# Stepwise mutations of a minibinder against a TetR/AcrR family regulator

The target is a TetR/AcrR family transcriptional regulator from Catenibacterium.

Target sequence: MDVNKKTQRNRFTRMCIGEAIVELMKRDSLDKITVSQIAKKAGISRMTYYHYYDSKVNAIEDYLREIIIQYLTEHKKRPKGERFMEYSHILFSIEFFDQYATFFIIMERQGLYSVLVNAVNHFMVELYSDHKDMIYRAYYYAGALLNTFINWEKTGKLVPAQEVAKMISESAPKMP

Starting binder sequence: MKRLNAAEALEALDEAYEAFKRGEIDFVAALRRLLAAFMALDTDDDGEFTEVFERAMSYPNQVRDINRRRER

Predicted starting complex, target first:
Amino acid sequence: MDVNKKTQRNRFTRMCIGEAIVELMKRDSLDKITVSQIAKKAGISRMTYYHYYDSKVNAIEDYLREIIIQYLTEHKKRPKGERFMEYSHILFSIEFFDQYATFFIIMERQGLYSVLVNAVNHFMVELYSDHKDMIYRAYYYAGALLNTFINWEKTGKLVPAQEVAKMISESAPKMP
Amino acid sequence: MKRLNAAEALEALDEAYEAFKRGEIDFVAALRRLLAAFMALDTDDDGEFTEVFERAMSYPNQVRDINRRRER
């Protein structure tokens, strides 16, 4: 039995569960959505769901983690020497997360914004674990970026992503 | 569950995506068909498995993006 193939099947299944939950959240609050509804929507058994998750919040956290993994995979394809906080990378980031706009808006609307903040902060701690002198700048920037992105989406993207990226890049602290 | 070789799995994945693009099935039905096709894959060839996995992983993002535009 190939452990890599089992891991890849599990990753795809978990992603499908996350997609099903987000689709259900378009019409109902997370606390009203049942595991039976999630399993039916994803085309899995309840046993398969419980194999991965002990709560719906944990399933959503895992879906967010998958989004971050996909972001980092696309980040690695960016030109070498491109800095995280320069205009071109900020624009890439805004456009990447815009693909998930519905998810981010739903999370904020349903009072789950703290889940987003905790995930971003956890990511910053991991990213700057060897640069503790930079961690508070990282928190500052990540918080400002998340808040700016969410409100740009919520207000209907009234300015182009290029203008938002420009403003962010001009306001960003110096970061590695 | 019926087992699929790599060619059959790729065809099932592609058919689910194309049916969704044509509006014949909705977003949720597309996800279920993508999952079923990938889980049915039965191959000993690592290259075939990787090819099917990568195509399977590419489709949920594309289906979600199309669905989002249709809801506008």
């Amino acid at each position: 039995m190939d452990v890599n193939k089992k891991t890849q099947r599990n990753r795809f299944t978990r992603m499908c569960i996350g997609e099903a939950i987000v689709e259900l959240m378009k019409r109902d609050s997370l606390d009203k959505i049942t595991v039976s509804q999630i399993a039916k929507k994803a085309g899995i058994s309840r046993m398969t769901y419980y194999h991965y998750y002990d709560s719906k919040v944990n399933a959503i956290e895992d879906y967010l983690r998958e989004i971050i993994i996909q972001y980092l995979t696309e980040h690695k394809k960016r030109p070498k020497g491109e800095r995280f906080m320069e205009y071109s990378h900020i624009l890439f980031s805004i456009e990447f997360f815009d693909q998930y706009a519905t998810f981010f808006i739903i999370m904020e609307r349903q009072g789950l914004y703290s889940v987003l903040v905790n995930a971003v902060n956890h990511f910053m701690v991991e990213l700057y674990s060897d640069h503790k002198d930079m961690i508070y700048r990282a928190y500052y920037y990540a918080g400002a970026l998340l808040n700016t992105f969410i409100n740009w989406e919520k207000t209907g993207k009234l300015v182009p992503a290029q203008e938002v990226a420009k403003m962010i890049s001009e306001s960003a602290p110096k970061m590695p | 569950m019926k087992r699929l070789n790599a060619a059959e799995a790729l065809e099932a994945l592609d058919e689910a995506y194309e049916a969704f693009k044509r509006g014949e099935i909705d977003f949720v039905a597309a996800l279920r068909r993508l999952l079923a096709a990938f889980m049915a894959l039965d191959t000993d060839d690592d290259g075939e498995f990787t090819e099917v996995f990568e195509r399977a992983m590419s489709y949920p993002n594309q289906v979600r993006d199309i669905n989002r535009r249709r809801e506008r």

All structures and binding effects described here are computed predictions, not measurements.

## Step 1

How does R3K+F53Y affect the binder's predicted affinity for the target?

Predicted affinity increases, and this variant becomes the baseline. The starting design has no reliable bound arrangement, whereas binder Tyr53 now rests against target Gln8 and hydrogen-bonds to target Arg11. Binder Lys3, in a loop, makes no lasting contact. The added hydroxyl on helix 3 is therefore the likelier cause, although neither mutation is tested alone.

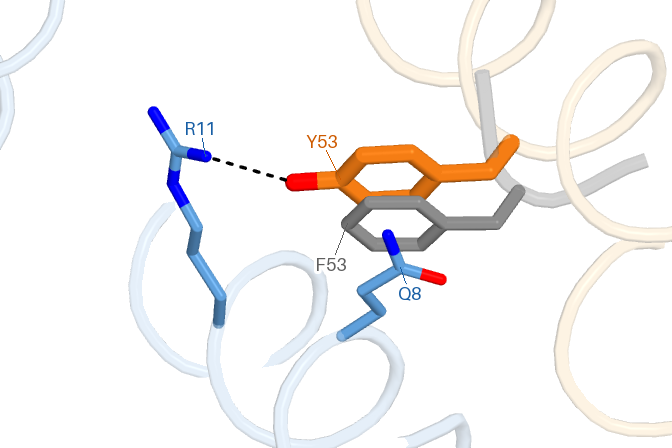
F53Y beside target Gln8 and Arg11, with the old side chain in gray, the new one in orange and target residues in blue. Here and below, any dashes link polar atoms that lie close in one sampled model; the text counts only contacts that most of the models share.

## Step 2

Does the M39E+R64F variant improve predicted binding?

No, it is a large regression, and the baseline stays. Binder Met39 lies against target Arg9 and hydrogen-bonds to it through the backbone, while binder Arg64 forms a salt bridge with target Glu19 and touches target Tyr100. The variant cannot be placed reliably. Phenylalanine cannot supply arginine's polar contacts, and glutamate may pack less well than methionine, so either could contribute.

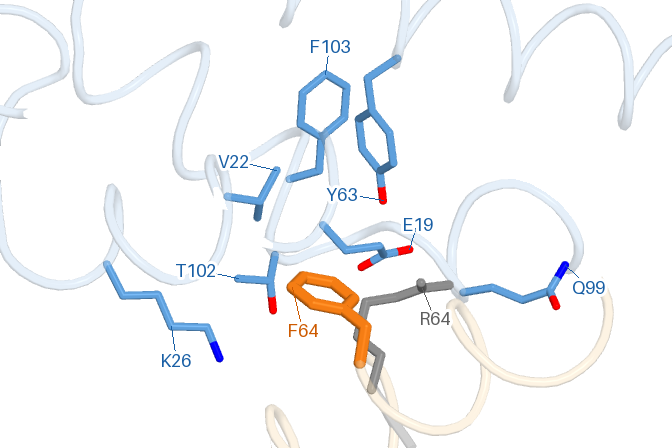
R64F among target residues including Glu19, Tyr63 and Gln99.

## Step 3

Could L41P+A56L boost the modelled strength of binding?

No, it is predicted to reduce binding sharply, and no convincing complex forms. In the baseline, the backbone of binder loop residue Leu41 hydrogen-bonds to target Arg9, and binder Ala56 sits against target Phe12. Proline may distort the loop, and leucine may be too large for the space beside the aromatic ring.

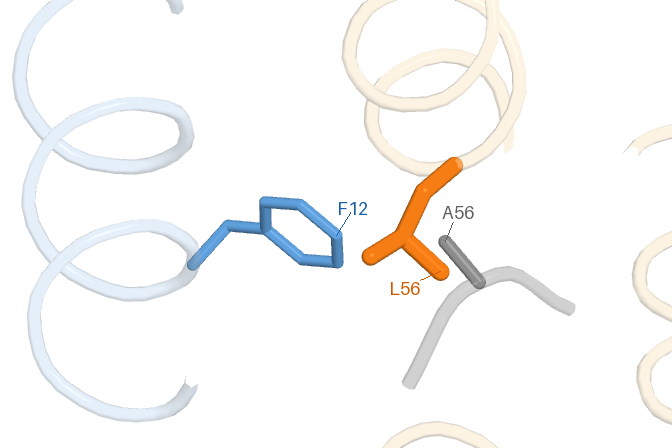
A56L next to target Phe12.

## Step 4

True or false: Y53Q+A56V+R64H weakens predicted binding.

True, the variant is predicted to be weaker and is set aside. Binder Gln53 still touches target Gln8 and hydrogen-bonds to it, but lacks tyrosine's bond to target Arg11. Binder Val56 keeps the contact with target Phe12. Binder His64 trades the salt bridge with target Glu19 for a hydrogen bond and adds another to the backbone of target Gln99. These new bonds apparently do not offset the changes in shape and charge.

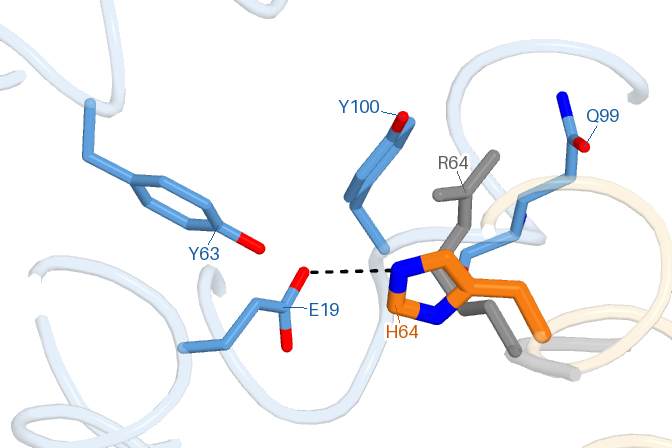
R64H near target Glu19, Tyr63, Gln99 and Tyr100, with the old binder laid onto the new pose.

## Step 5

Does L31N+F38Y+A56E compromise predicted binding relative to the baseline?

Yes, severely, and the binder no longer has a well-defined position. Beforehand, binder Leu31 touches target Glu19, binder Phe38 contacts target Arg9 and Phe12, and binder Ala56 meets the same Phe12. All three replacements add polarity. Burying a glutamate against an aromatic ring could be especially costly, though its share cannot be separated.

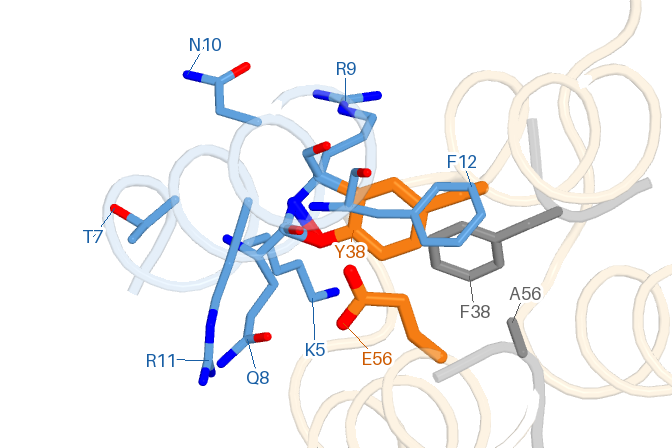
F38Y and A56E along the target stretch that includes Gln8, Arg9 and Phe12.

## Step 6

What effect does P60M have on computed affinity?

Computed affinity increases greatly, and P60M joins the baseline. Binder Pro60 touches target Phe12 and Met15; methionine keeps both and also reaches target Cys16. Elsewhere, binder Phe38 gains contact with target Gln8 and the backbone of binder Asp44 bonds to target Lys5, while binder Met57 leaves target Met15.

This single mutation earns the credit. A longer nonpolar side chain probably covers the hydrophobic patch better, and removing proline, which lacks a backbone amide hydrogen, may also steady helix 3.

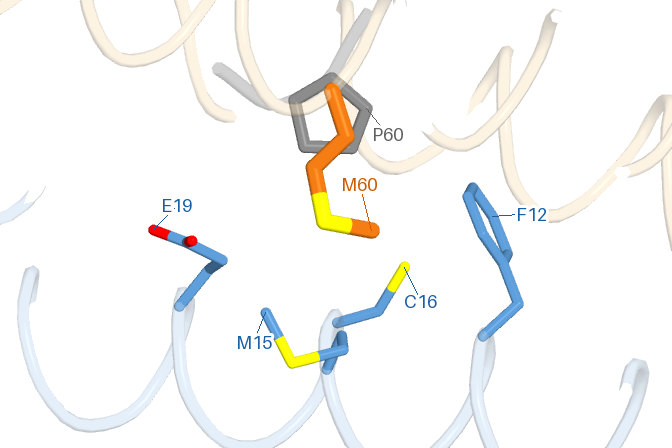
P60M facing target Phe12, Met15, Cys16 and Glu19.

## Step 7

Is F27D+D46Y+A56L an improvement in modelled binding?

No, it is a major regression, with no dependable bound structure. Binder Phe27 normally lies against target Glu19 and Glu23, where aspartate would face like charges. D46Y removes the binder's salt bridge with target Lys5, and A56L again adds bulk beside target Phe12. Any of these could contribute.

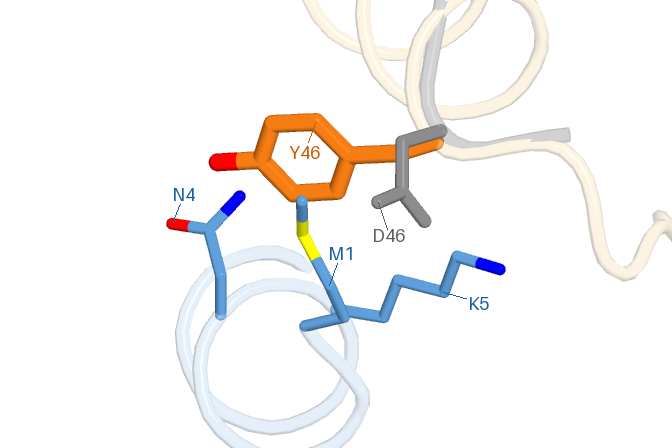
D46Y near target Met1, Asn4 and Lys5, with the variant laid onto the earlier design's pose.

## Step 8

Could L31N+R68T strengthen the binder's predicted hold on the target?

No, binding is expected to stay level, and the baseline is retained. Binder Asn31 only grazes target Glu19. Binder Thr68 gives up arginine's salt bridge and hydrogen bond to target Asp98, but also ends its close approach to positively charged target Lys157. Binder Arg64 gains a bond to the backbone of target Gln99. Either gains balance losses, or the original contacts matter little.

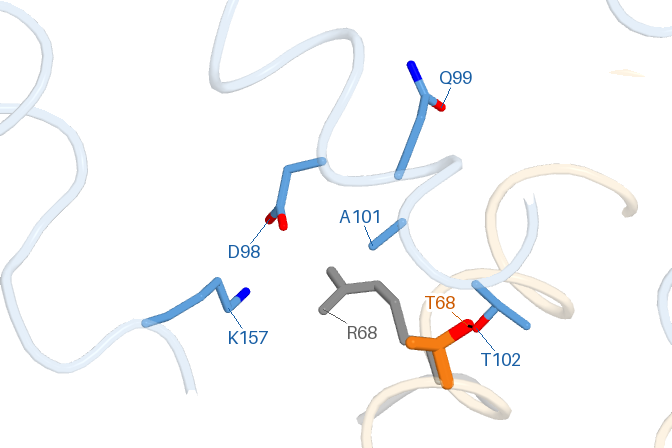
R68T with target Asp98, Thr102 and Lys157 among its surroundings.

## Step 9

True or false: Y53L lowers the computed affinity.

True, computed affinity falls steeply. Binder Leu53 touches target Gln8 just as tyrosine does, and the earlier bond to target Arg11 is already absent from this baseline, so the direct contacts do not explain the drop. Nearby, binder Leu34 loses target Phe12 and binder Phe38 loses target Gln8. Tyrosine may therefore help organize the surrounding interface.

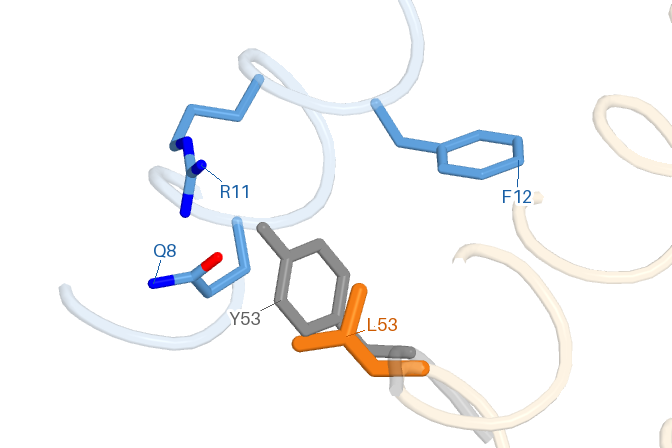
Y53L beside target Gln8, Arg11 and Phe12.

## Step 10

Does R68I+E71R compromise modelled binding compared with the baseline?

Yes, modelled binding suffers. Binder Ile68 touches target Gln99 but loses the bonds to target Asp98. Reversing the charge at binder position 71 exchanges a salt bridge with target Lys26 for one with target Glu23, while placing arginine near target Lys26 and Arg27. Since losing binder Arg68 is tolerated in step 8, this repulsion is a plausible, though unproven, cause.

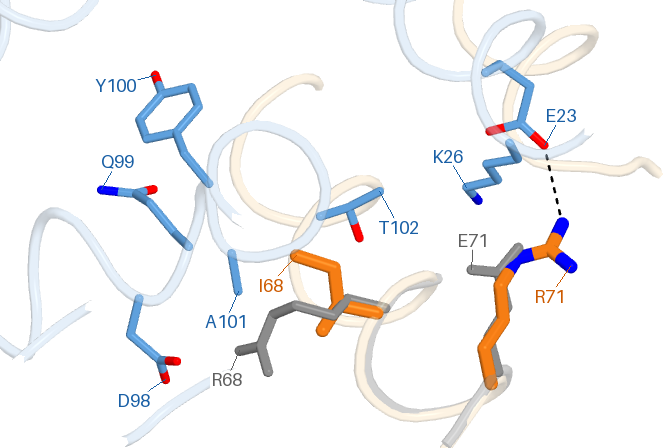
R68I and E71R with target residues including Glu23, Lys26, Asp98 and Gln99.

## Step 11

How does predicted affinity respond to Y53R+N61S?

It decreases. Binder Arg53 still meets target Gln8, but binder Ser61 loses asparagine's hydrogen bond to target Tyr100 and only brushes target Gln99. The backbone bond from binder Thr43 to target Lys5 also disappears. Serine may be too short, and step 9 suggests that removing the tyrosine carries its own cost.

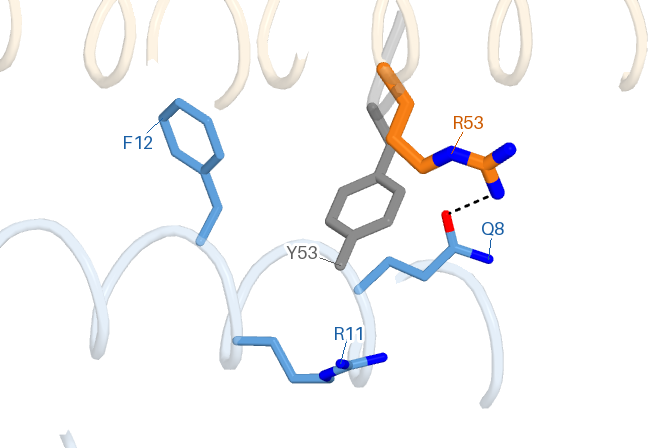
Y53R alongside target Gln8, Arg11 and Phe12.

## Step 12

Does the L35R+M39D variant represent a gain in computed binding?

No, it is a regression. Binder Leu35 contacts target Phe12, Thr13 and Cys16; arginine leaves Thr13 and extends to the target loop at Gly43 and Ile44. Binder Asp39 keeps the backbone bond to target Arg9 but loses methionine's packing against it. Nonpolar side chains seem to suit this part of helix 2 better, though the two effects are not separated.

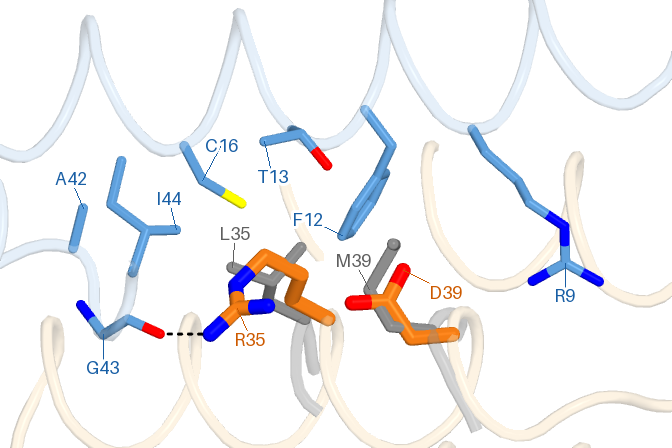
L35R and M39D with target residues including Arg9, Phe12, Cys16 and Gly43.

## Step 13

Might L34I+M39D+R64W raise the expected affinity?

No, expected affinity drops heavily, and the binder's placement becomes uncertain. The mutations alter binder Leu34 against target Phe12, binder Met39 against target Arg9, and binder Arg64, which bonds to target Glu19 and Tyr100. Bulky tryptophan may fit poorly in that polar site, but M39D also appears in the unsuccessful step 12, so the cause remains open.

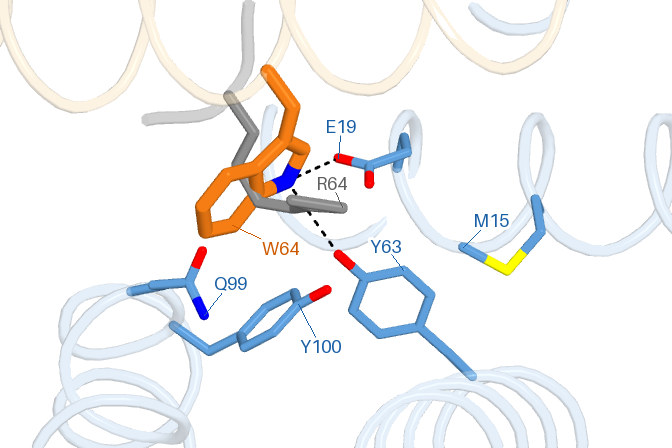
R64W amid target Met15, Glu19, Tyr63, Gln99 and Tyr100.

## Step 14

True or false: F38L+R72Q makes for a weaker binder in the predictions.

False, it is predicted to bind more strongly, and both mutations enter the baseline. Binder Leu38 keeps the backbone bond to target Arg9 and the packing against target Arg9 and Phe12, while dropping target Gln8. Binder position 72 has no persistent contact before or after. Other contacts are lost too, including binder Leu35 with target Cys16, so the contacts do not account for the gain.

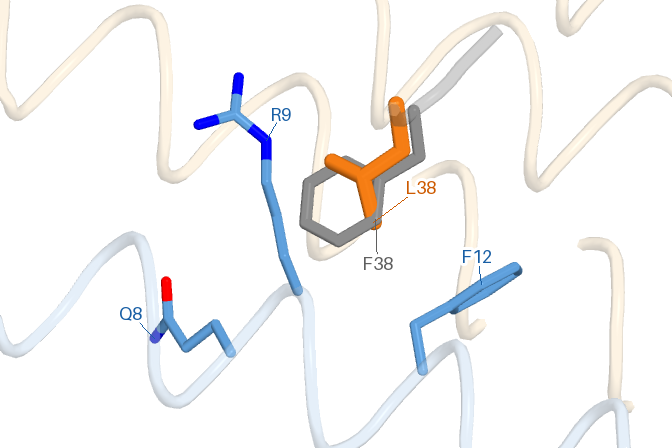
F38L next to target Gln8, Arg9 and Phe12.

## Step 15

Does D46T+E71D impair predicted binding relative to the baseline?

No, it roughly matches the baseline, which stays unchanged. Binder Thr46 touches target Met1 and sheds both a salt bridge with target Lys5 and a like-charge approach to target Asp2, changes that may cancel. Binder Asp71 behaves much like glutamate, pairing with target Lys26 while remaining near negatively charged target Glu23.

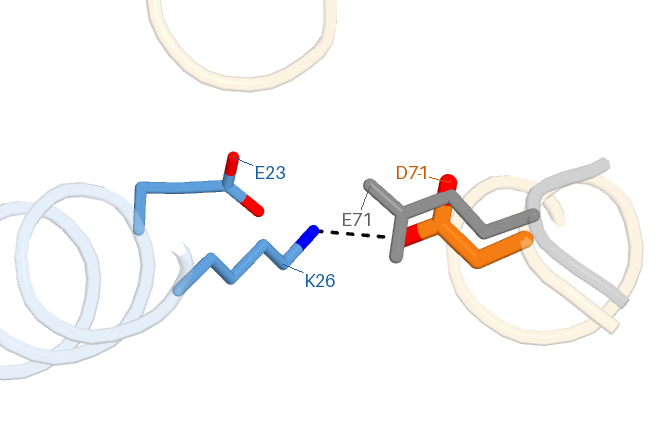
E71D near target Glu23 and Lys26.

## Step 16

What does L34W+A56K do to modelled affinity?

Modelled affinity decreases greatly, and no credible bound arrangement remains. In the baseline, binder Leu34 and Ala56 both touch target Phe12, from helices 2 and 3 respectively. Enlarging both probably crowds the ring out of its pocket, and lysine also brings a charge into nonpolar surroundings.

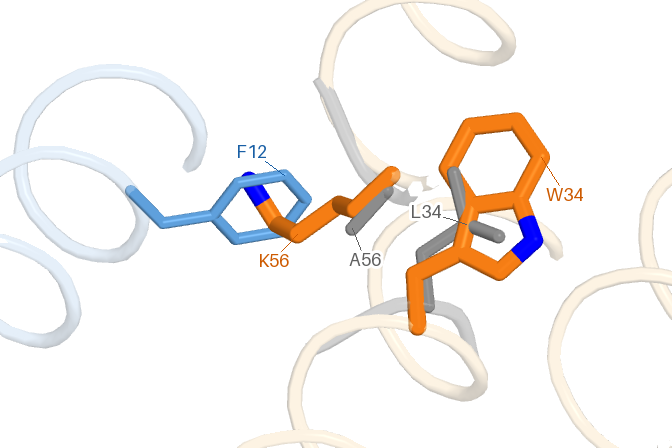
L34W and A56K around target Phe12, with the variant laid onto the earlier design's pose.

## Step 17

Does V28S+M60F+E71W improve predicted binding to the target?

Yes, it is an improvement and becomes the baseline. Binder Phe60 spans target Phe12, Met15, Cys16 and Glu19, whereas methionine in the preceding baseline reaches only Phe12 and Met15. Binder Trp71 replaces the salt bridge to target Lys26 with packing against target Lys26, Thr102, Ile105 and Ile106, and removes a negative charge near target Glu23.

Binder Ser28 keeps valine's contact with target Lys41 but not with target Glu23, and binder Arg64 loses its salt bridge to target Glu19. Broader aromatic packing plausibly outweighs these losses, although no mutation is isolated.

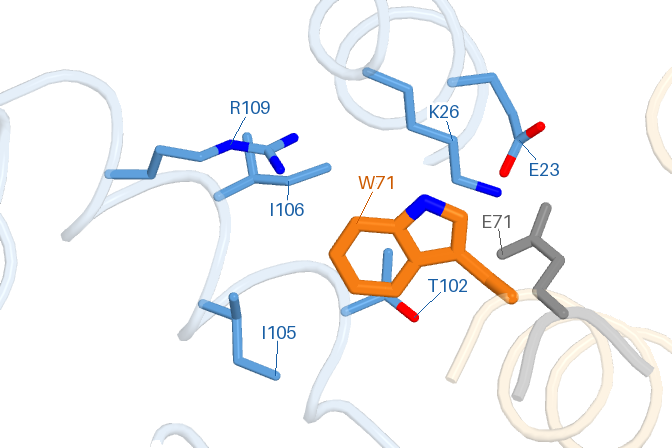
E71W with target Glu23, Lys26, Thr102, Ile105, Ile106 and Arg109.

## What the target wants from a binder

The best design is that of step 17, which is predicted to bind far better than the start and differs from it by R3K+V28S+F38L+F53Y+P60F+E71W+R72Q.

Final binder sequence: MKKLNAAEALEALDEAYEAFKRGEIDFSAALRRLLAALMALDTDDDGEFTEVYERAMSYFNQVRDINRRRWQ

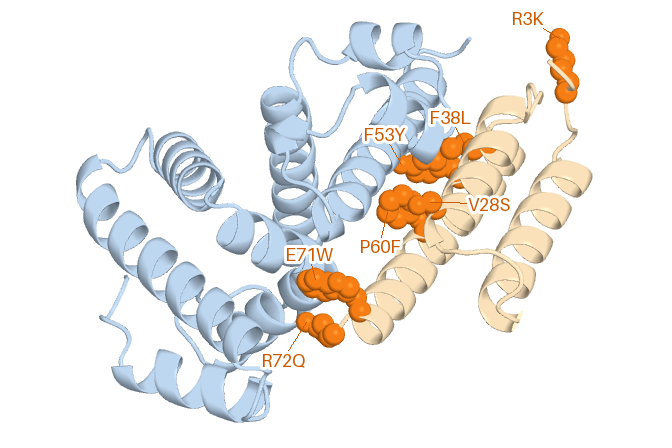
The final complex, with the target in pale blue, the binder in pale orange and side chains that differ from the start as orange spheres.

The predictions favor a nonpolar pocket around target Phe12, formed by binder Leu34, Leu35, Leu38, Ala56, Met57 and Phe60. Single mutations give the firmest lessons: binder position 60 prefers a large hydrophobic residue to proline, and position 53, against target Gln8, strongly prefers tyrosine to leucine. Binder position 56 seems best kept small, though larger residues are only tried in combinations.

Around this core, the favored designs hold target Arg9 with backbone bonds from binder Leu38 and Leu41 and packing from binder Met39. They keep binder Arg64 beside target Glu19 and Tyr100, and the best places an aromatic side chain at binder position 71 against target Ile105 and Ile106. The salt bridges from binder positions 46 and 68 appear more dispensable.

The predictions argue against crowding target Phe12 from binder positions 34 and 56, introducing charges at binder positions 35, 39 or 56, and replacing binder Tyr53 or Arg64. Overall, they favor well-fitted nonpolar and aromatic packing over additional polar bonds.